# Fitting a nanobody to the mixed surface of a HicA toxin

This site poses a problem of mixed chemistry. Exposed isoleucines and a helix bearing tryptophan and leucine lie among charged side chains and a polar turn, so a binder has to cover greasy surface without stranding polar groups. The target is a HicA family addiction module toxin from unclassified Elusimicrobiota, and the binder is a nanobody.

Target sequence: MRITPVKTSKIKKLLERHGWVKDRQNGSHIAYIKDNEPRPIIVIDESETDKWLVKQIMGRLNLSKHHFYQEIRKL

Starting nanobody: QVQLQESGGGLVQAGGSLRLSCAASGNPRGLEYMGWYRQAPGKEREFVAAIIGTGMTYYADSVKGRFTISRDNAKNTVYLQMNSLKPEDTAVYYCASALDMYWGQGTQVTVSS

All structures and binding effects here come from a prediction model, with no laboratory testing. Numbering runs sequentially along each chain, without an antibody scheme. Each mutant is built on, and compared with, the working design, the best one so far.

## L99S

L99S, in CDR3, is predicted to be very harmful. Leu99 rests against the target's Ile42 and Leu53, and its backbone hydrogen-bonds to Gln56. Serine only grazes Trp52 and Gln56, and the binder's Glu32 loses its bond to target Asn26. A small polar group probably suits this greasy patch poorly.

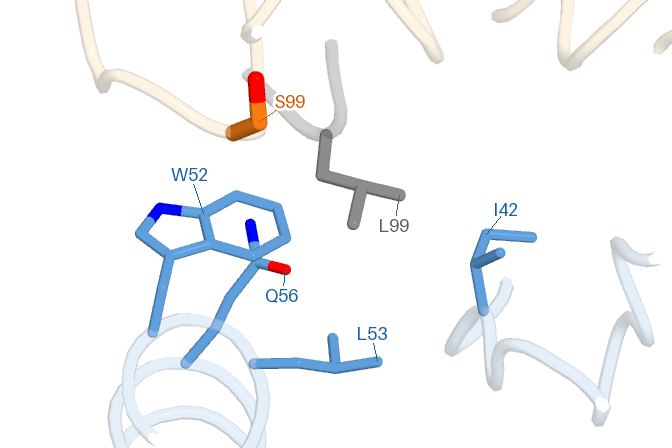
L99S by Ile42, Trp52, Leu53 and Gln56, with the old side chain gray, the new one orange and target residues blue. Only one of the repeated predictions is pictured each time, with dashes for its possible hydrogen bonds; the text goes by what most predictions agree on, which may be fewer bonds.

## Y33W and Y58G

This CDR1 and CDR2 pair is predicted to bind far more weakly. Tyr33 lies on target Ile42, while Tyr58 hydrogen-bonds to Asp23 and covers Ala31, Ile33 and Pro40. The mutant cannot be placed reliably, so added bulk at 33 and the missing ring at 58 both remain suspects.

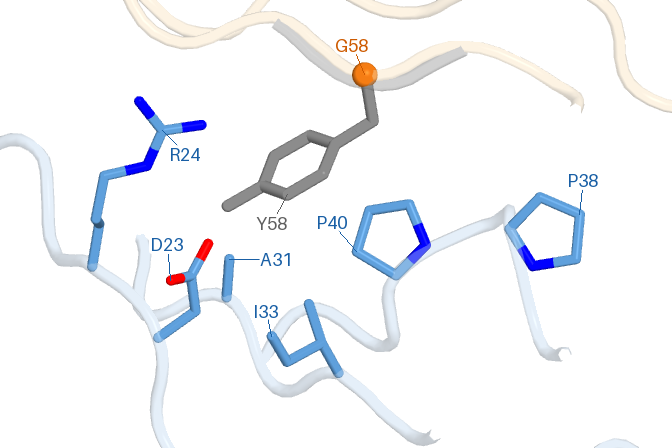
Y58G, laid onto the earlier pose, near target Asp23, Ala31, Ile33 and Pro40.

## L99F

The predicted effect of L99F is negative. Phenylalanine keeps target Ile42 and Leu53 and adds Trp52, but the backbone bond to Gln56 disappears, as do binder Glu32's contacts with Asn26 and His29. The ring may be too large to let the loop seat properly.

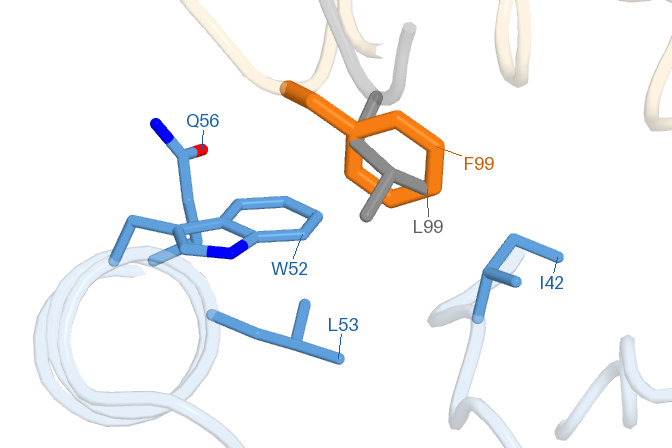
L99F beside target Ile42, Trp52, Leu53 and Gln56.

## T57Q and Y58K

Together, these CDR2 mutations are predicted to be severely harmful, and the binding mode becomes uncertain. Thr57 has no lasting target contact, which points suspicion at position 58. Lysine could in principle pair with target Asp23, but it offers no flat face for the neighboring nonpolar residues.

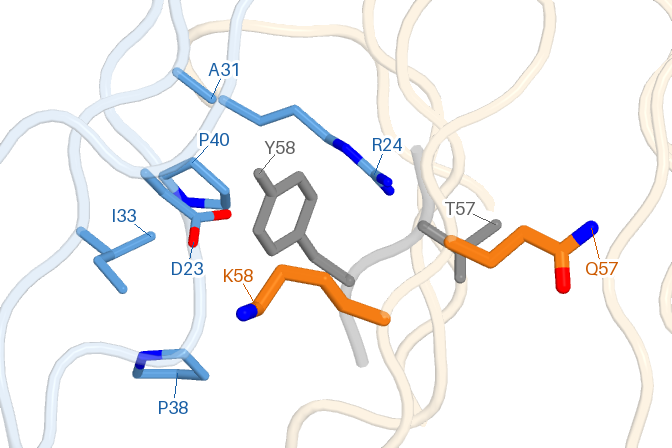
Y58K and T57Q near target Asp23, Ala31, Ile33 and Pro40.

## G55S and Y58R

The mutant carrying G55S and Y58R is predicted to bind much more weakly, again without a dependable pose. Gly55, in CDR2, only brushes target Arg24. Arginine is flat-tipped and donates hydrogen bonds, yet may be too polar to replace the tyrosine ring, although serine could share the blame.

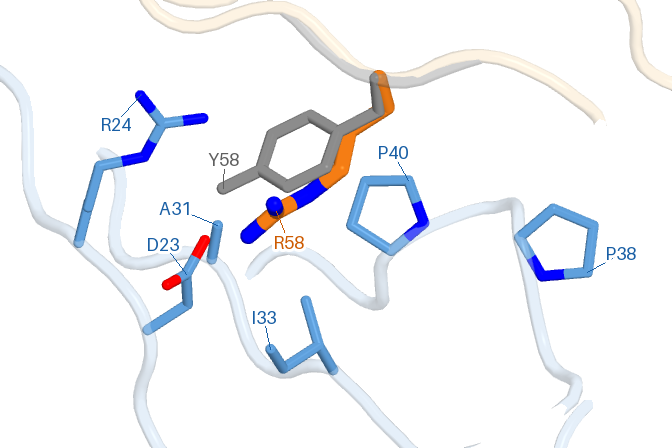
Y58R, laid onto the earlier pose, near target Asp23, Ala31, Ile33 and Pro40.

## D100E and M101K

These CDR3 mutations are predicted to be helpful, and the pair becomes the working design. Glu100 keeps aspartate's salt bridge to target Arg39, and Lys101 lies on Trp52 as methionine does, plausibly using its hydrocarbon stem. These similar contacts explain little, but a new salt bridge between binder Arg29 and target Glu46 may contribute.

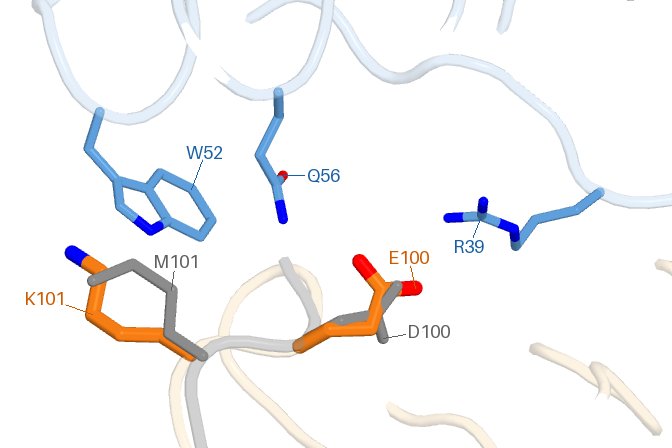
D100E and M101K with target Arg39, Trp52 and Gln56.

## M56R and L99A

M56R with L99A is predicted to bind more tightly, and both carry forward. In CDR2, Met56 lies along target Arg24, Gln25 and Asn26; arginine keeps Arg24 and adds a salt bridge to Asp23. Ala99 gives up leucine's contacts with Ile44 and Leu53 but retains Ile42, Trp52 and the backbone bond to Gln56.

Meanwhile, binder Glu32 trades its Asn26 bond for bonds to Ser28 and His29. Charge pairing and a closer fit could both matter, and their shares cannot be separated.

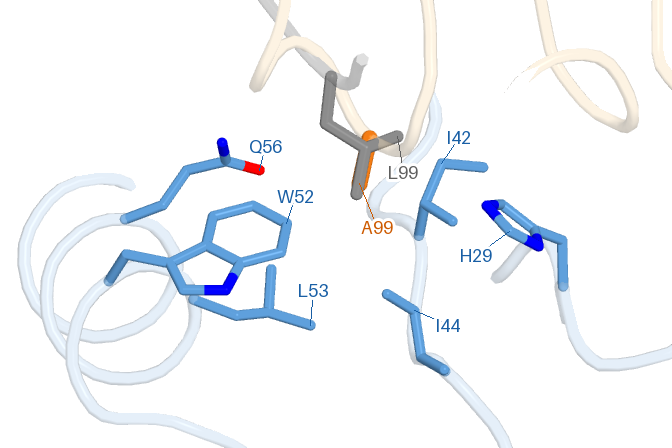
L99A among target His29, Ile42, Ile44, Trp52, Leu53 and Gln56.

## R56K and Y58I

For R56K with Y58I, the predicted effect is strongly negative. Lys56 preserves the salt bridge to target Asp23 but leaves Arg24. Ile58 reaches only Pro40, dropping the Asp23 hydrogen bond and the cover over Ala31 and Ile33. Framework Tyr37 also slips off target Arg39. Retaining charge and greasiness seems insufficient when the shapes change.

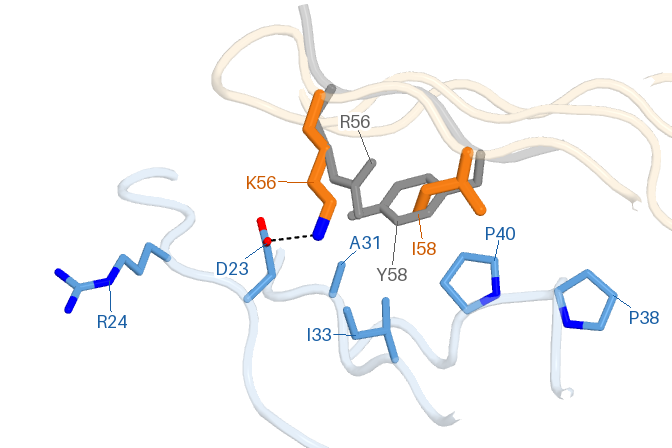
Y58I and R56K by target Asp23, Arg24, Ala31, Ile33 and Pro40.

## E32S and I52L

This mutant is predicted to bind far more weakly. Glu32, in CDR1, hydrogen-bonds to the backbone and side chains of target Ser28 and His29; the shorter serine bonds to Asn26 instead and just rests on His29. In CDR2, Ile52 touches target Arg24, Asn26 and His29, whereas leucine keeps only Arg24. Both mutations appear to loosen the hold on this turn.

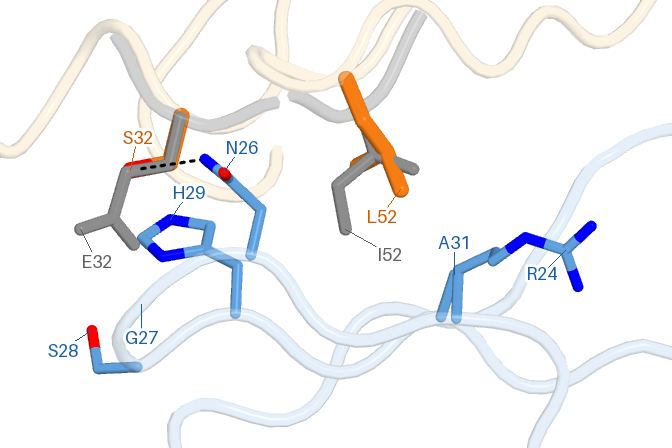
E32S and I52L at target Arg24, Asn26, Gly27, Ser28 and His29.

## E32I

On its own, E32I is predicted to be very harmful. Isoleucine sits against target Asn26 and His29, but its side chain cannot accept hydrogen bonds. With only one mutation present, this is good evidence that the turn favors glutamate's carboxylate over nonpolar contact.

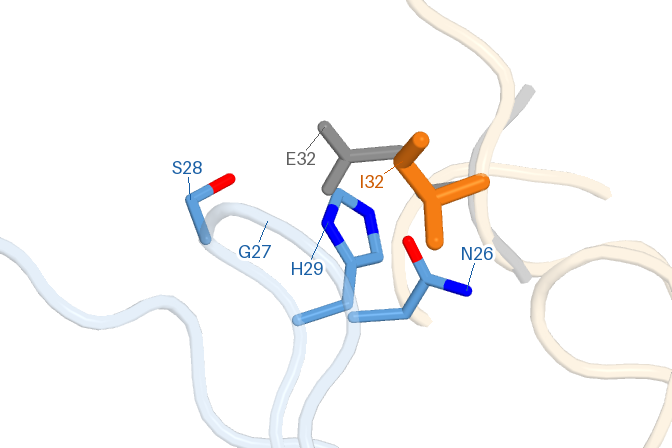
E32I facing target Asn26, Gly27, Ser28 and His29.

## E32F and Y58F

The two phenylalanines, E32F and Y58F, have a large negative predicted effect. Phe32 meets target Asn26, His29 and Ile42 but forfeits glutamate's hydrogen bonds. Phe58 stays on Ile33 and Pro40 while losing Asp23 and Ala31. Since losing Glu32 is already costly, the worth of the tyrosine hydroxyl remains unresolved.

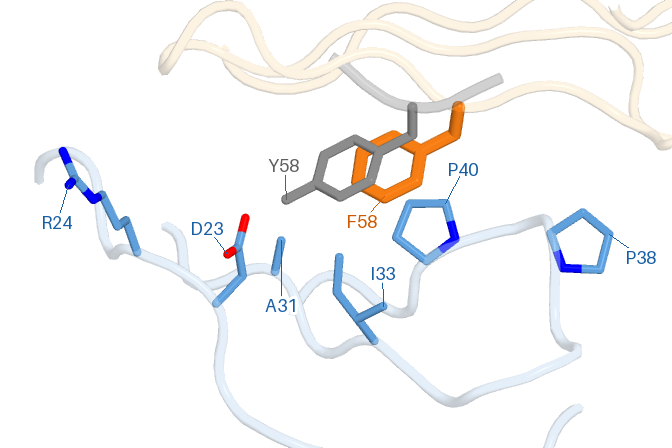
Y58F near target Asp23, Ala31, Ile33 and Pro40.

## R29N and G53Y

R29N in CDR1 plus G53Y in CDR2 is predicted to bind much more weakly. Neutral Asn29 cannot maintain arginine's salt bridge to target Glu46. Tyr53 leans on target Asn26, which glycine only skims, but the binder's Ile52 loses Asn26 and His29. The new ring may be crowding its neighbor.

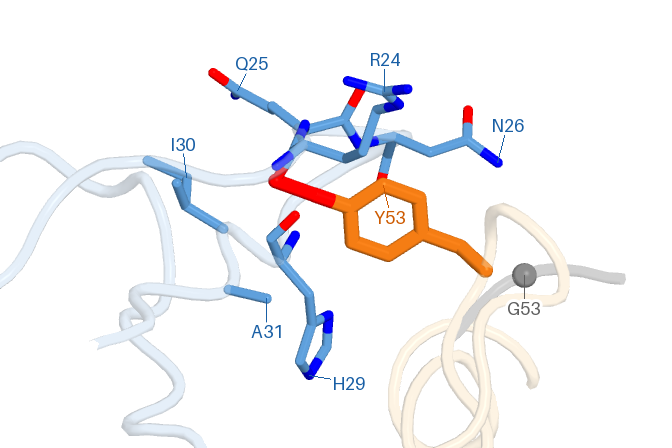
G53Y beside target Arg24, Gln25, Asn26 and His29.

## G55T

G55T is predicted to be helpful and joins the working design. Gly55 now has no consistent target contact, and threonine only glances off Arg24, so the contacts do not explain the gain. A branched residue might stiffen CDR2, but that is conjecture.

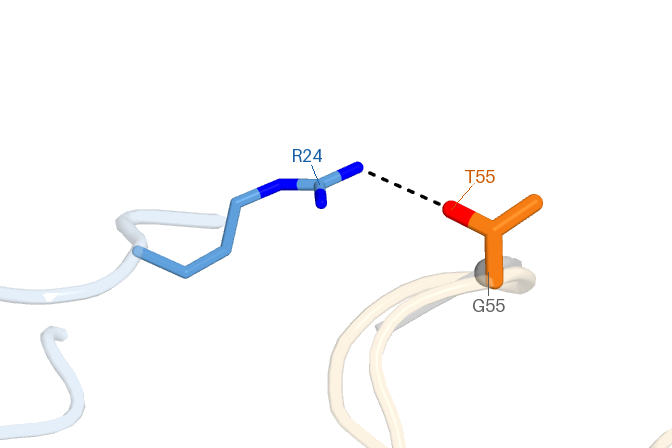
G55T next to target Arg24.

## A98Y and E100D

With A98Y and E100D in CDR3, the nanobody is predicted to bind more tightly, and both are kept. Ala98 hardly reaches target His29 and Trp52, whereas tyrosine settles against both and against Ile44. Restored Asp100 maintains the Arg39 salt bridge, and binder Tyr37 gains a hydrogen bond to that arginine. Filling space with a ring is the likelier cause, though it is not tested alone.

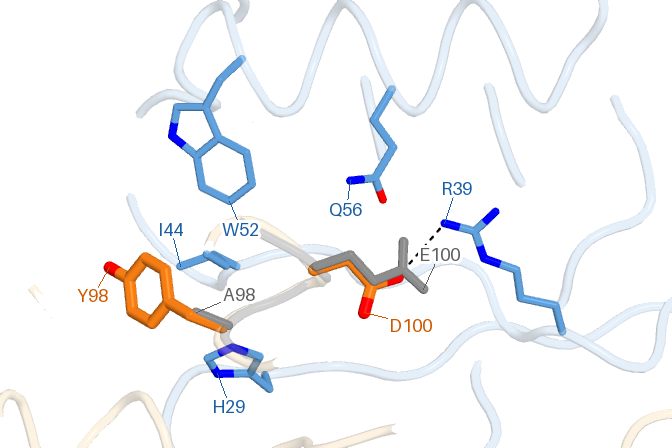
A98Y and E100D with target His29, Arg39, Ile44 and Trp52.

## L31V and A99L

This combination is predicted to be strongly harmful. Leu31, in CDR1, brushes target Asn26, and valine loses even that. Ala99 makes backbone bonds to His29 and Gln56 and touches Ile42, Ile44 and Trp52; leucine contacts just Ile42 and Leu53. Binder Glu32 also loses part of its hold on the turn. With Tyr98 alongside, leucine may no longer fit.

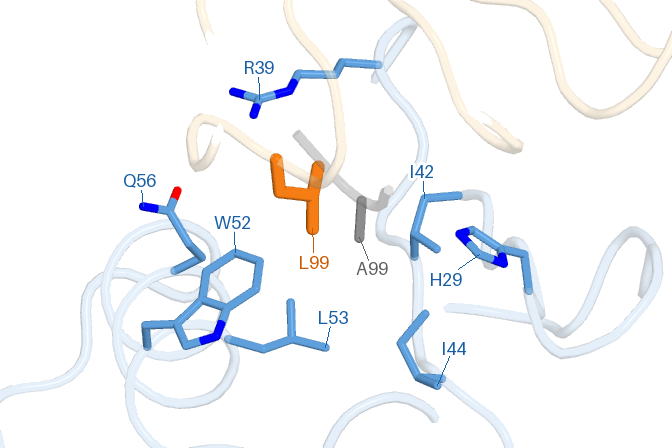
A99L by target His29, Ile42, Ile44, Trp52, Leu53 and Gln56.

## E32G and A99T

The predicted effect of E32G with A99T is sharply negative. Thr99 keeps alanine's nonpolar contacts and the Gln56 bond, adding target Leu53 but losing the His29 bond. Gly32 surrenders glutamate's whole hydrogen-bond network, probably the larger cost, and a new bond from binder Thr55 to target Arg24 does not compensate.

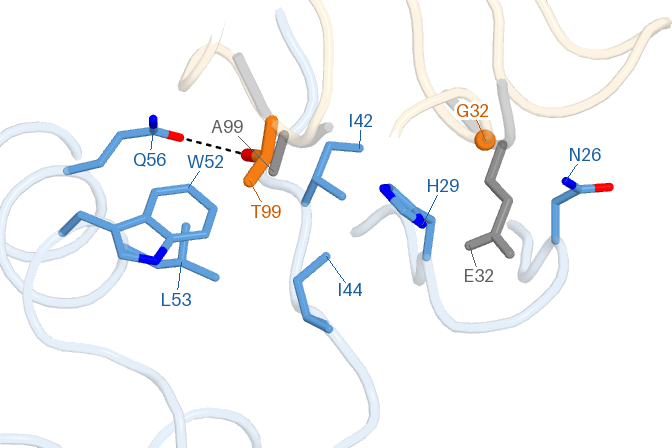
A99T and E32G with target Asn26, His29, Ile42, Trp52 and Gln56.

## What this target wants

The best design carries G55T, M56R, A98Y, L99A and M101K. It has a confidently modelled interface and is predicted to bind far more tightly than the starting nanobody.

Final sequence: QVQLQESGGGLVQAGGSLRLSCAASGNPRGLEYMGWYRQAPGKEREFVAAIIGTTRTYYADSVKGRFTISRDNAKNTVYLQMNSLKPEDTAVYYCASYADKYWGQGTQVTVSS

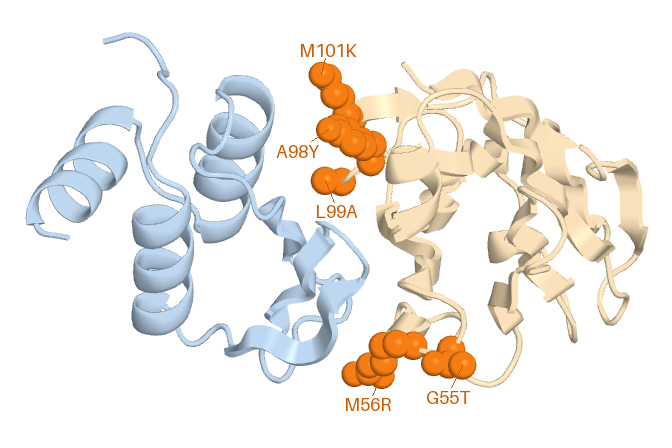
The final complex, with the target pale blue, the binder pale orange and side chains that differ from the start as orange spheres.

The predictions favor Glu32 for hydrogen bonding to the target's Asn26 to His29 turn, with Ile52 packed alongside. They also favor Tyr58, whose ring and hydroxyl serve a nonpolar patch and Asp23 together. Every replacement at 58 fares badly, though always with a second mutation present.

In CDR3, the preferred arrangement is an aromatic at 98 beside a small, nonpolar Ala99 whose backbone can reach the target, with Lys101 over Trp52. Binder Arg29, Arg56 and an acid at 100 pair with target Glu46, Asp23 and Arg39, respectively. Binder Tyr33, Tyr37 and Phe47 cover the stretch from target Pro38 to Ile42, and threonine is favored over glycine at the peripheral position 55.

The predictions argue against serine or phenylalanine at 99, against removing Tyr58, and against trading Glu32's hydrogen bonds for greasy contact.